User: The target is an ADP-ribose 1''-phosphate phosphatase from Agaricomycetes. Where does this 65-residue minibinder sit on it?

Target: MSSLTEPTTPASLSESSHETLVSPDEEQSGYESDTESEDEGSDMVVRLKEIATVGKLYAEKVLVATEQPKYPAKPALLDKISLFQGDITKLEVDSIVNAANRSLLGGGGVDGAIHAAAGRDLLKECRTLGGAQTGESKITKAYRLPSKHIIHTVGPIYSSSDVETKEEQLRSCYRSSLQLAIQNSLKHIAFCSVSTGIYGYPIGAATHVALDEVRKFCDSEDGEKLDRAVFVVWSDKDKHVYEKLIPEYFPPA

Starting binder: MLRYEDLKGKSKEEKIQLLIKELKKSPRFKNFSYQELRIFGKGILYMLPYFGEEIWEEYEEVFSE

Predicted complex (target, then binder):
Amino acid sequence: MSSLTEPTTPASLSESSHETLVSPDEEQSGYESDTESEDEGSDMVVRLKEIATVGKLYAEKVLVATEQPKYPAKPALLDKISLFQGDITKLEVDSIVNAANRSLLGGGGVDGAIHAAAGRDLLKECRTLGGAQTGESKITKAYRLPSKHIIHTVGPIYSSSDVETKEEQLRSCYRSSLQLAIQNSLKHIAFCSVSTGIYGYPIGAATHVALDEVRKFCDSEDGEKLDRAVFVVWSDKDKHVYEKLIPEYFPPA
Amino acid sequence: MLRYEDLKGKSKEEKIQLLIKELKKSPRFKNFSYQELRIFGKGILYMLPYFGEEIWEEYEEVFSE
Repeated sequence: MSSLTEPTTPASLSESSHETLVSPDEEQSGYESDTESEDEGSDMVVRLKEIATVGKLYAEKVLVATEQPKYPAKPALLDKISLFQGDITKLEVDSIVNAANRSLLGGGGVDGAIHAAAGRDLLKECRTLGGAQTGESKITKAYRLPSKHIIHTVGPIYSSSDVETKEEQLRSCYRSSLQLAIQNSLKHIAFCSVSTGIYGYPIGAATHVALDEVRKFCDSEDGEKLDRAVFVVWSDKDKHVYEKLIPEYFPPA
Repeated sequence: MLRYEDLKGKSKEEKIQLLIKELKKSPRFKNFSYQELRIFGKGILYMLPYFGEEIWEEYEEVFSE
């Protein structure tokens, strides 16, 4: 499953899966030596203070106000939302969201990257969860990751013949992940782009869902319990979509 | 039950089909569509290089359920 197959450089391993059955000397570096599109210092843990807020991105003119905002400006929210281009497994935050399949037993793309970075014990814990339905989220420890928890969410496989159901399922991924974070007293949550990889959800539509659900949460009573929501993107294309759409949901003053 | 050795010498597509066949034996995955089984099978193959043969033990437990 894993909907966040944002085919990252790690995803190139799927093309050479036959190599997984060879001796350990078969080049792990070969899997890591494909194109590096990650930020500088990809080995380094990224601390929350190093992740720019939307307020900072407006000040730097990375984000530009829109003439047609969907929500009113709330200056306090500008310090609670971030856009980050890079490797979600490096973020030292309370929780990161994994785009999982219904088995919860690992996958390609970001799911595989999260498991690889967390270590084998993550899969052992996931085996105890019994899977999850599309739109559902479940929480685990993060093991070797710098985050404290992983929230595994199962995004919809997109179909243009059933858009309304897929949209509600995608909304449920964000909403249930936020609820799990609050229920576990976690103050930071980082989202990968759910369903926009191999699951085929168009990035523009998915980004509207992600931003809308997070904005509604911030406007709710529970919103005060969250200190930071980070939208993590890998590609320049996805980054530009988020940059264009964030001002509709989190406009500046 | 599918063993790690049964994958040696197979093409990527052959490995995926062997995994799908194994997953279909488990009632746990009976409601998975072919597309979902294929995605999960590809995911298993993606995971193997990160952990080597050791992760296969975890999947053997899944297959035996």

Reply: It covers the target's glycine-rich loop from Asn101 to Gly108, the helical stretches carrying His115, Ala116, Arg120, Leu123 and Arg127, and nearby Ile157 and Tyr199. The binder's second and third helices supply most contacts. All structures and outcomes here are computed, and none is confirmed by experiment.

User: Each trial mutates the working design, the best binder so far. What is the expected outcome of p.Arg38Tyr + p.Glu58Asp?

Reply: Probably improved binding, so both mutations carry forward. In helix 3, the shorter Asp58 keeps the salt bridges to target Arg120 and Arg127, while its packing narrows to Leu123. In helix 2, Arg38 has no stable partner, and Tyr38 only grazes target Leu4. The binder also shifts, and the contacts don't clearly explain the gain.

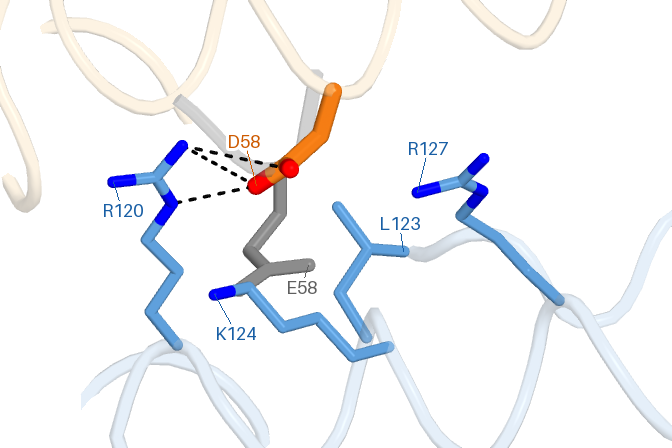
The p.Glu58Asp site, with the old side chain gray, the new one orange, and target Arg120, Leu123, Lys124 and Arg127 blue. Here and below, any dashes link polar atoms that lie close in one sampled model; the text counts only contacts that most of the models share.

User: Does p.Glu54Phe + p.Glu57Gln make it a weaker binder?

Reply: Yes, it is predicted to be weaker, so the working design stands. Both helix 3 glutamates form salt bridges with target Arg120. Phe54 keeps a backbone hydrogen bond and lies against that arginine, while Gln57 hardly reaches it. Removing both negative charges together is the likely cost.

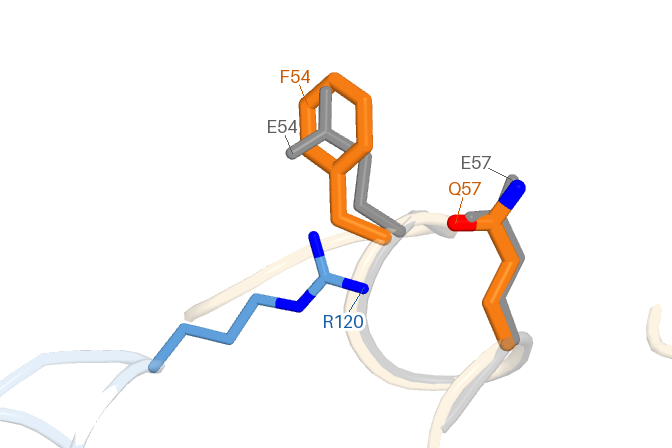
The p.Glu54Phe + p.Glu57Gln pair beside target Arg120, with the old binder laid onto the new pose.

User: Weaker or stronger: the binder with p.Phe32Met + p.Glu36Leu?

Reply: Far weaker in the prediction, and it is dropped. The binder's loop residue Phe32 rests on target Arg102 and Ser103, and Glu36 in helix 2 pairs with Arg102. The variant cannot be placed reliably, so its contacts are unknown, but leucine cannot supply that salt bridge.

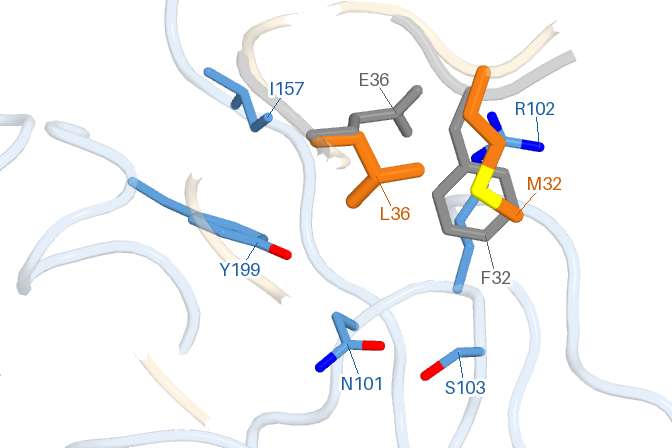
The p.Phe32Met + p.Glu36Leu variant laid onto the earlier pose, near target Asn101, Arg102 and Ser103.

User: Is p.Glu36Asp + p.Tyr50Ile predicted to bind more strongly?

Reply: Yes, predicted binding improves, and this becomes the working design. Asp36 keeps the salt bridge to target Arg102 and also packs against it. Farther along helix 2, Ile50 touches target Gly112 as well as Ala116, the tyrosine's partner. Binder Ile39 trades target Ile198 for Asn101 and Ile157. Smaller side chains may let the helix settle better, though neither mutation is tested alone.

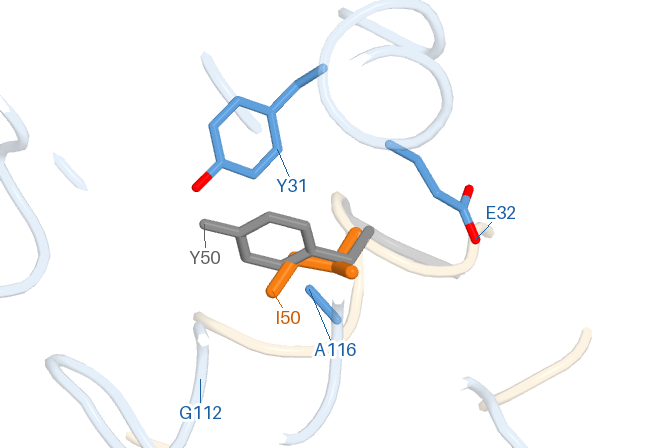
The p.Tyr50Ile site near target Gly112 and Ala116, with the old binder laid onto the new pose.

User: Up, down, or flat: binding after p.Arg28Tyr + p.Phe32Tyr?

Reply: Down, as modelled, so neither loop mutation stays. Position 28 moves its hydrogen bond from the backbone of target Arg127 to that of Gly130. Tyr32 adds hydrogen bonds to the backbone of target Arg102 and Ser103 but stops packing against Ser103, and binder Asn31 loses its bond to Arg102. New hydrogen bonds may not repay the displaced contacts.

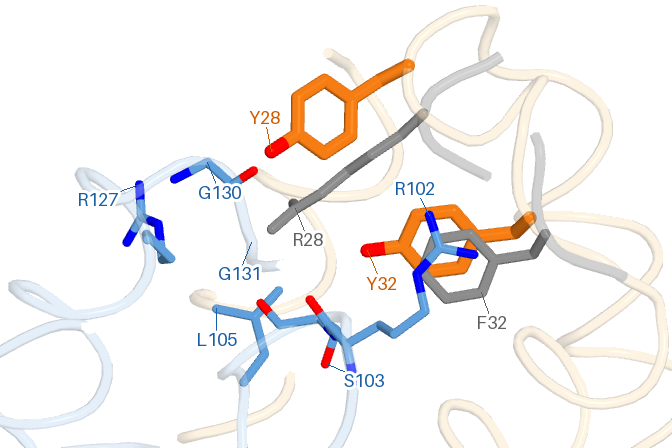
The p.Arg28Tyr + p.Phe32Tyr pair with target Arg102, Ser103, Arg127 and Gly130.

User: What is expected from p.Asp36Thr + p.Glu61Gln?

Reply: Probably much diminished binding, so the working design stays. Thr36 still touches target Arg102, and Gln61 in helix 3 still touches target Arg127, but both salt bridges disappear. This suggests that contact alone is a poor substitute for charge pairing at these arginines.

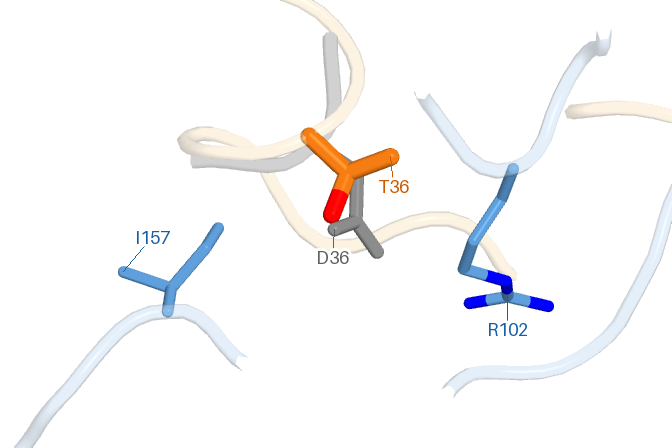
The p.Asp36Thr site with target Arg102 and Ile157.

User: Would p.Gln35Tyr + p.Tyr38Ala weaken the binder?

Reply: Yes, predicted binding is far weaker, and the pair is discarded. In helix 2, Tyr35 retains the glutamine's contact with target Ile157 and adds Leu13. Tyr38 by now leans on that same leucine, which Ala38 only brushes. The pose moves, but these modest contact changes don't explain so large a drop.

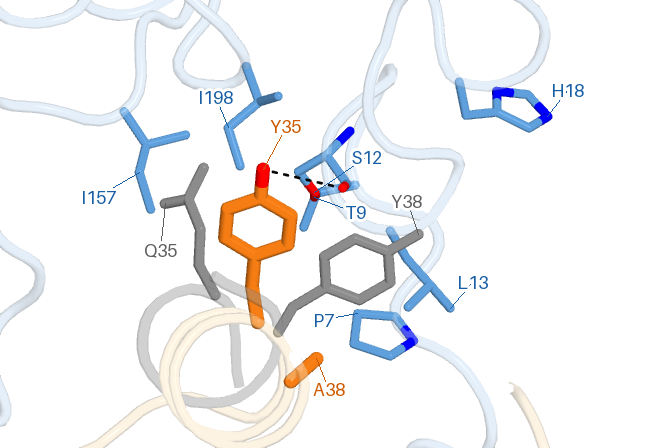
The p.Gln35Tyr + p.Tyr38Ala pair near target Leu13, Ile157 and Ile198.

User: Weaker or stronger with p.Ile50Leu + p.Phe51Glu?

Reply: Much weaker, by prediction, so neither is kept. Leu50 has the same partners as isoleucine. Phe51 lies against target His115, Gly119 and Arg120, whereas Glu51 meets only Ala116, and binder Asp58 loses its salt bridge to target Arg127. A carboxylate plausibly suits this surface less than a broad nonpolar ring, though the two mutations aren't separated.

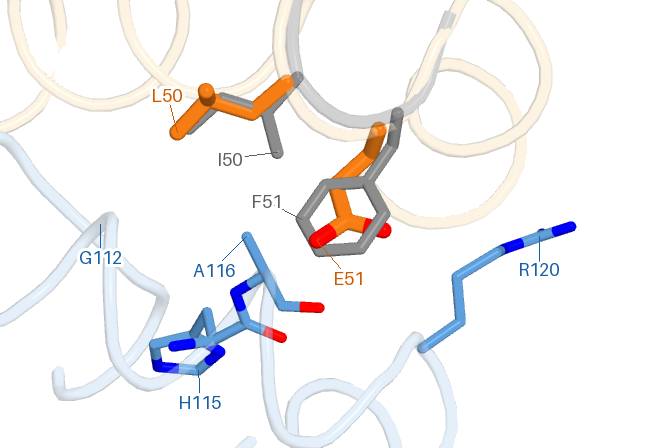
The p.Ile50Leu + p.Phe51Glu pair with target Gly112, His115, Ala116 and Arg120, the old binder laid onto the new pose.

User: Is p.Asp58Thr + p.Glu65Gln predicted to bind more strongly?

Reply: No, it is predicted to bind more weakly and is set aside. Thr58 packs against target Leu123 and Arg127 but lacks aspartate's salt bridges to Arg120 and Arg127. At the binder's tail, Gln65 gives up another bridge to Arg127, and binder Glu57 loses its own to Arg120. Reduced charge pairing is the likely cause.

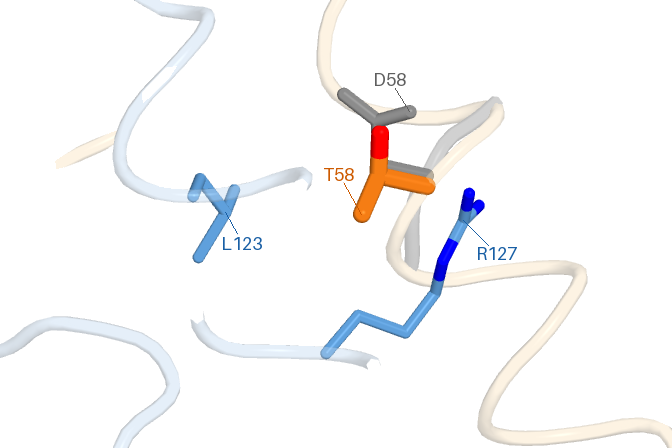
The p.Asp58Thr site with target Leu123 and Arg127, the old binder laid onto the new pose.

User: Up, down, or flat after p.Asn31Arg + p.Pro49Gly?

Reply: About flat in the prediction, leaving the working design unchanged. The binder's loop residue Asn31 makes a backbone hydrogen bond with target Arg102, which Arg31 scarcely touches, so that bond seems dispensable. Position 49 in helix 2 has no consistent target contact as either residue.

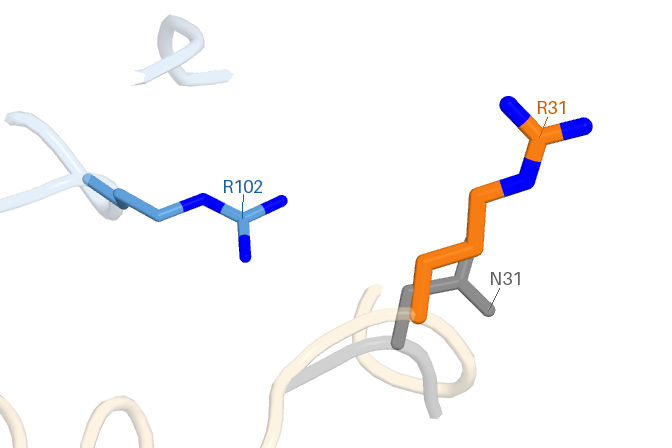
The p.Asn31Arg site beside target Arg102.

User: What is the expected outcome of p.Met47Ala + p.Ile55Val?

Reply: Probably a large loss of binding, so both are dropped. Met47 in helix 2 sits against target Gly106 and His115, and Ile55 in helix 3 against target Arg120 and Leu123. The variant has no dependable pose. Trimming both side chains may leave the middle of the interface underfilled.

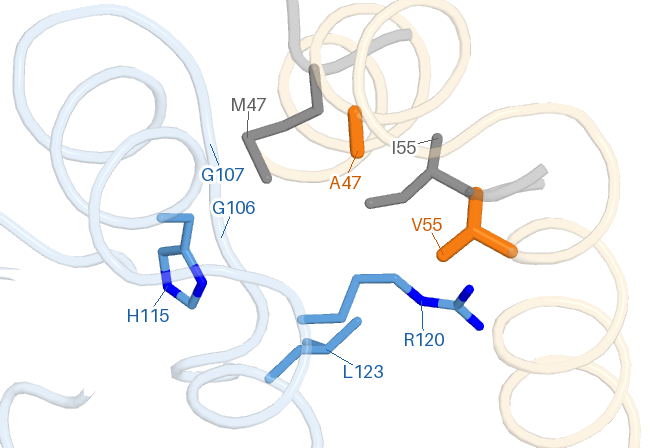
The p.Met47Ala + p.Ile55Val pair with target Gly106, His115, Arg120 and Leu123.

User: Does p.Lys12His + p.Gly43His make a weaker binder?

Reply: Yes, far weaker as modelled, and it is not kept. Position 12 in helix 1 only skims the target either way. Gly43 in helix 2 lightly touches the target's glycine loop. His43 presses on target Gly106 and Gly107 and hydrogen-bonds to Asn101, while binder Ile39 loses target Asn101, Ile157 and Tyr199. The added bulk may lever the helix out of place.

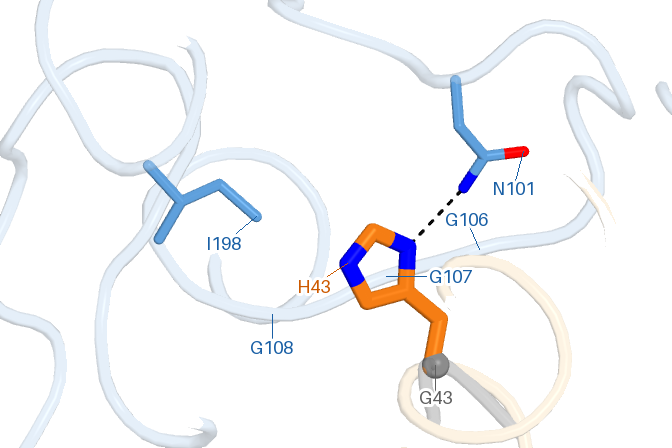
The p.Gly43His site with target Asn101, Gly106 and Gly107, the old binder laid onto the new pose.

User: Weaker or stronger: p.Phe40Leu + p.Tyr46Thr?

Reply: Stronger in the prediction, so both helix 2 mutations join the working design. Leu40 keeps phenylalanine's contacts with target Ser103 and Leu105. Thr46 stays on target Gly107 and Gly108 but no longer reaches Gly112. Binder Phe29 now meets target Leu105, suggesting that less bulk allows a better fit around the loop.

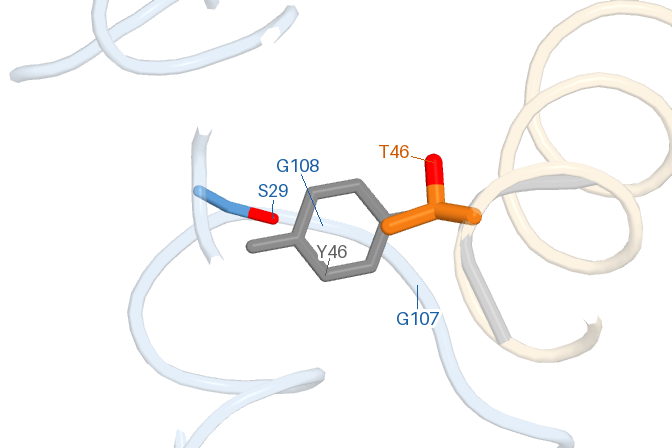
The p.Tyr46Thr site with target Ser29, Gly107 and Gly108, the old binder laid onto the new pose.

User: Is p.Phe29Gln + p.Asp58Glu predicted to bind more strongly?

Reply: No, computed binding is weaker, so the working design holds. Gln29 loses the ring's contact with target Leu105. Glu58 keeps the bridges to target Arg120 and Arg127 and adds packing against Leu123. The lost nonpolar contact may be responsible, though the longer acid could contribute.

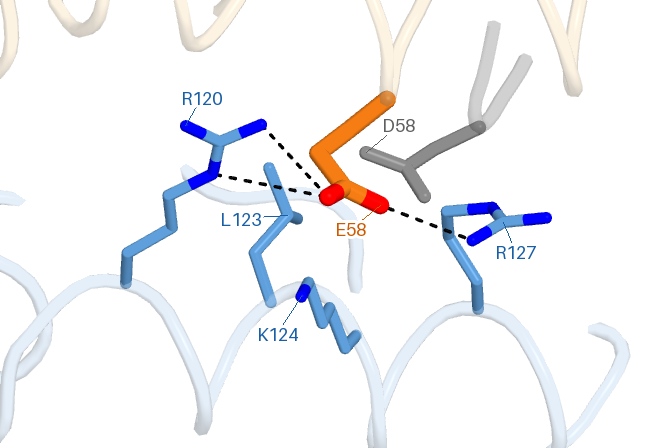
The p.Asp58Glu site with target Arg120, Leu123, Lys124 and Arg127.

User: Up, down, or flat: binding after p.Lys42Ser + p.Glu54Asp?

Reply: Roughly flat, as predicted, and neither is adopted. In helix 2, Ser42 loses lysine's salt bridge to target Glu26. Asp54 keeps the backbone hydrogen bond to target Arg120 but not the salt bridge. A new bridge from binder Lys12 to target Asp25 may compensate, or the lost pairs may matter little.

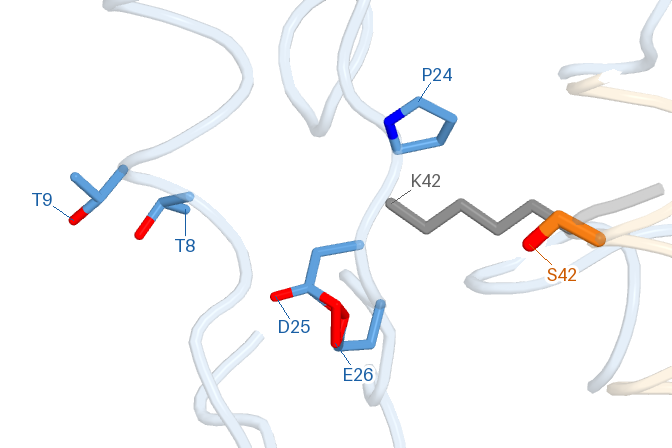
The p.Lys42Ser site near target Pro24, Asp25 and Glu26.

User: Which design is best overall?

Reply: The one carrying p.Glu36Asp + p.Arg38Tyr + p.Phe40Leu + p.Tyr46Thr + p.Tyr50Ile + p.Glu58Asp. It is predicted to bind far better than the starting binder, with a confidently modelled interface.

Final binder: MLRYEDLKGKSKEEKIQLLIKELKKSPRFKNFSYQDLYILGKGILTMLPIFGEEIWEDYEEVFSE

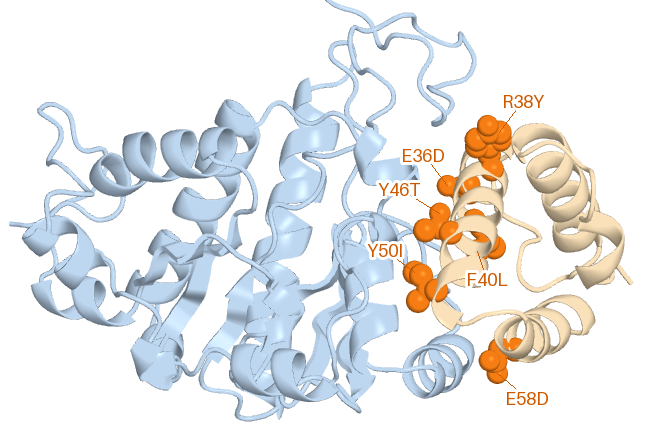
The final complex, with the target pale blue, the binder pale orange and side chains that differ from the start as orange spheres.

User: What does this target want from a binder?

Reply: The mutations come in pairs, so single-position preferences are inferences. The predictions favor acids facing the target's arginines: binder Asp36 at Arg102, and binder Glu57, Asp58 and Glu61 along Arg120 and Arg127. The salt bridge from binder position 54 looks less essential.

They also favor substantial nonpolar side chains between those charged patches: binder Phe29 and Leu40 on target Leu105, Phe32 on target Arg102 and Ser103, Met47 and Phe51 around target His115, and Ile55 on target Leu123. Where helix 2 crosses the target's glycines, they favor compact residues, namely binder Gly43, Thr46 and Ile50.

They disfavor neutralizing the binder's acids, shrinking Met47 and Ile55 together, putting a negative charge at position 51, and adding bulk at position 43, even when it brings a new hydrogen bond.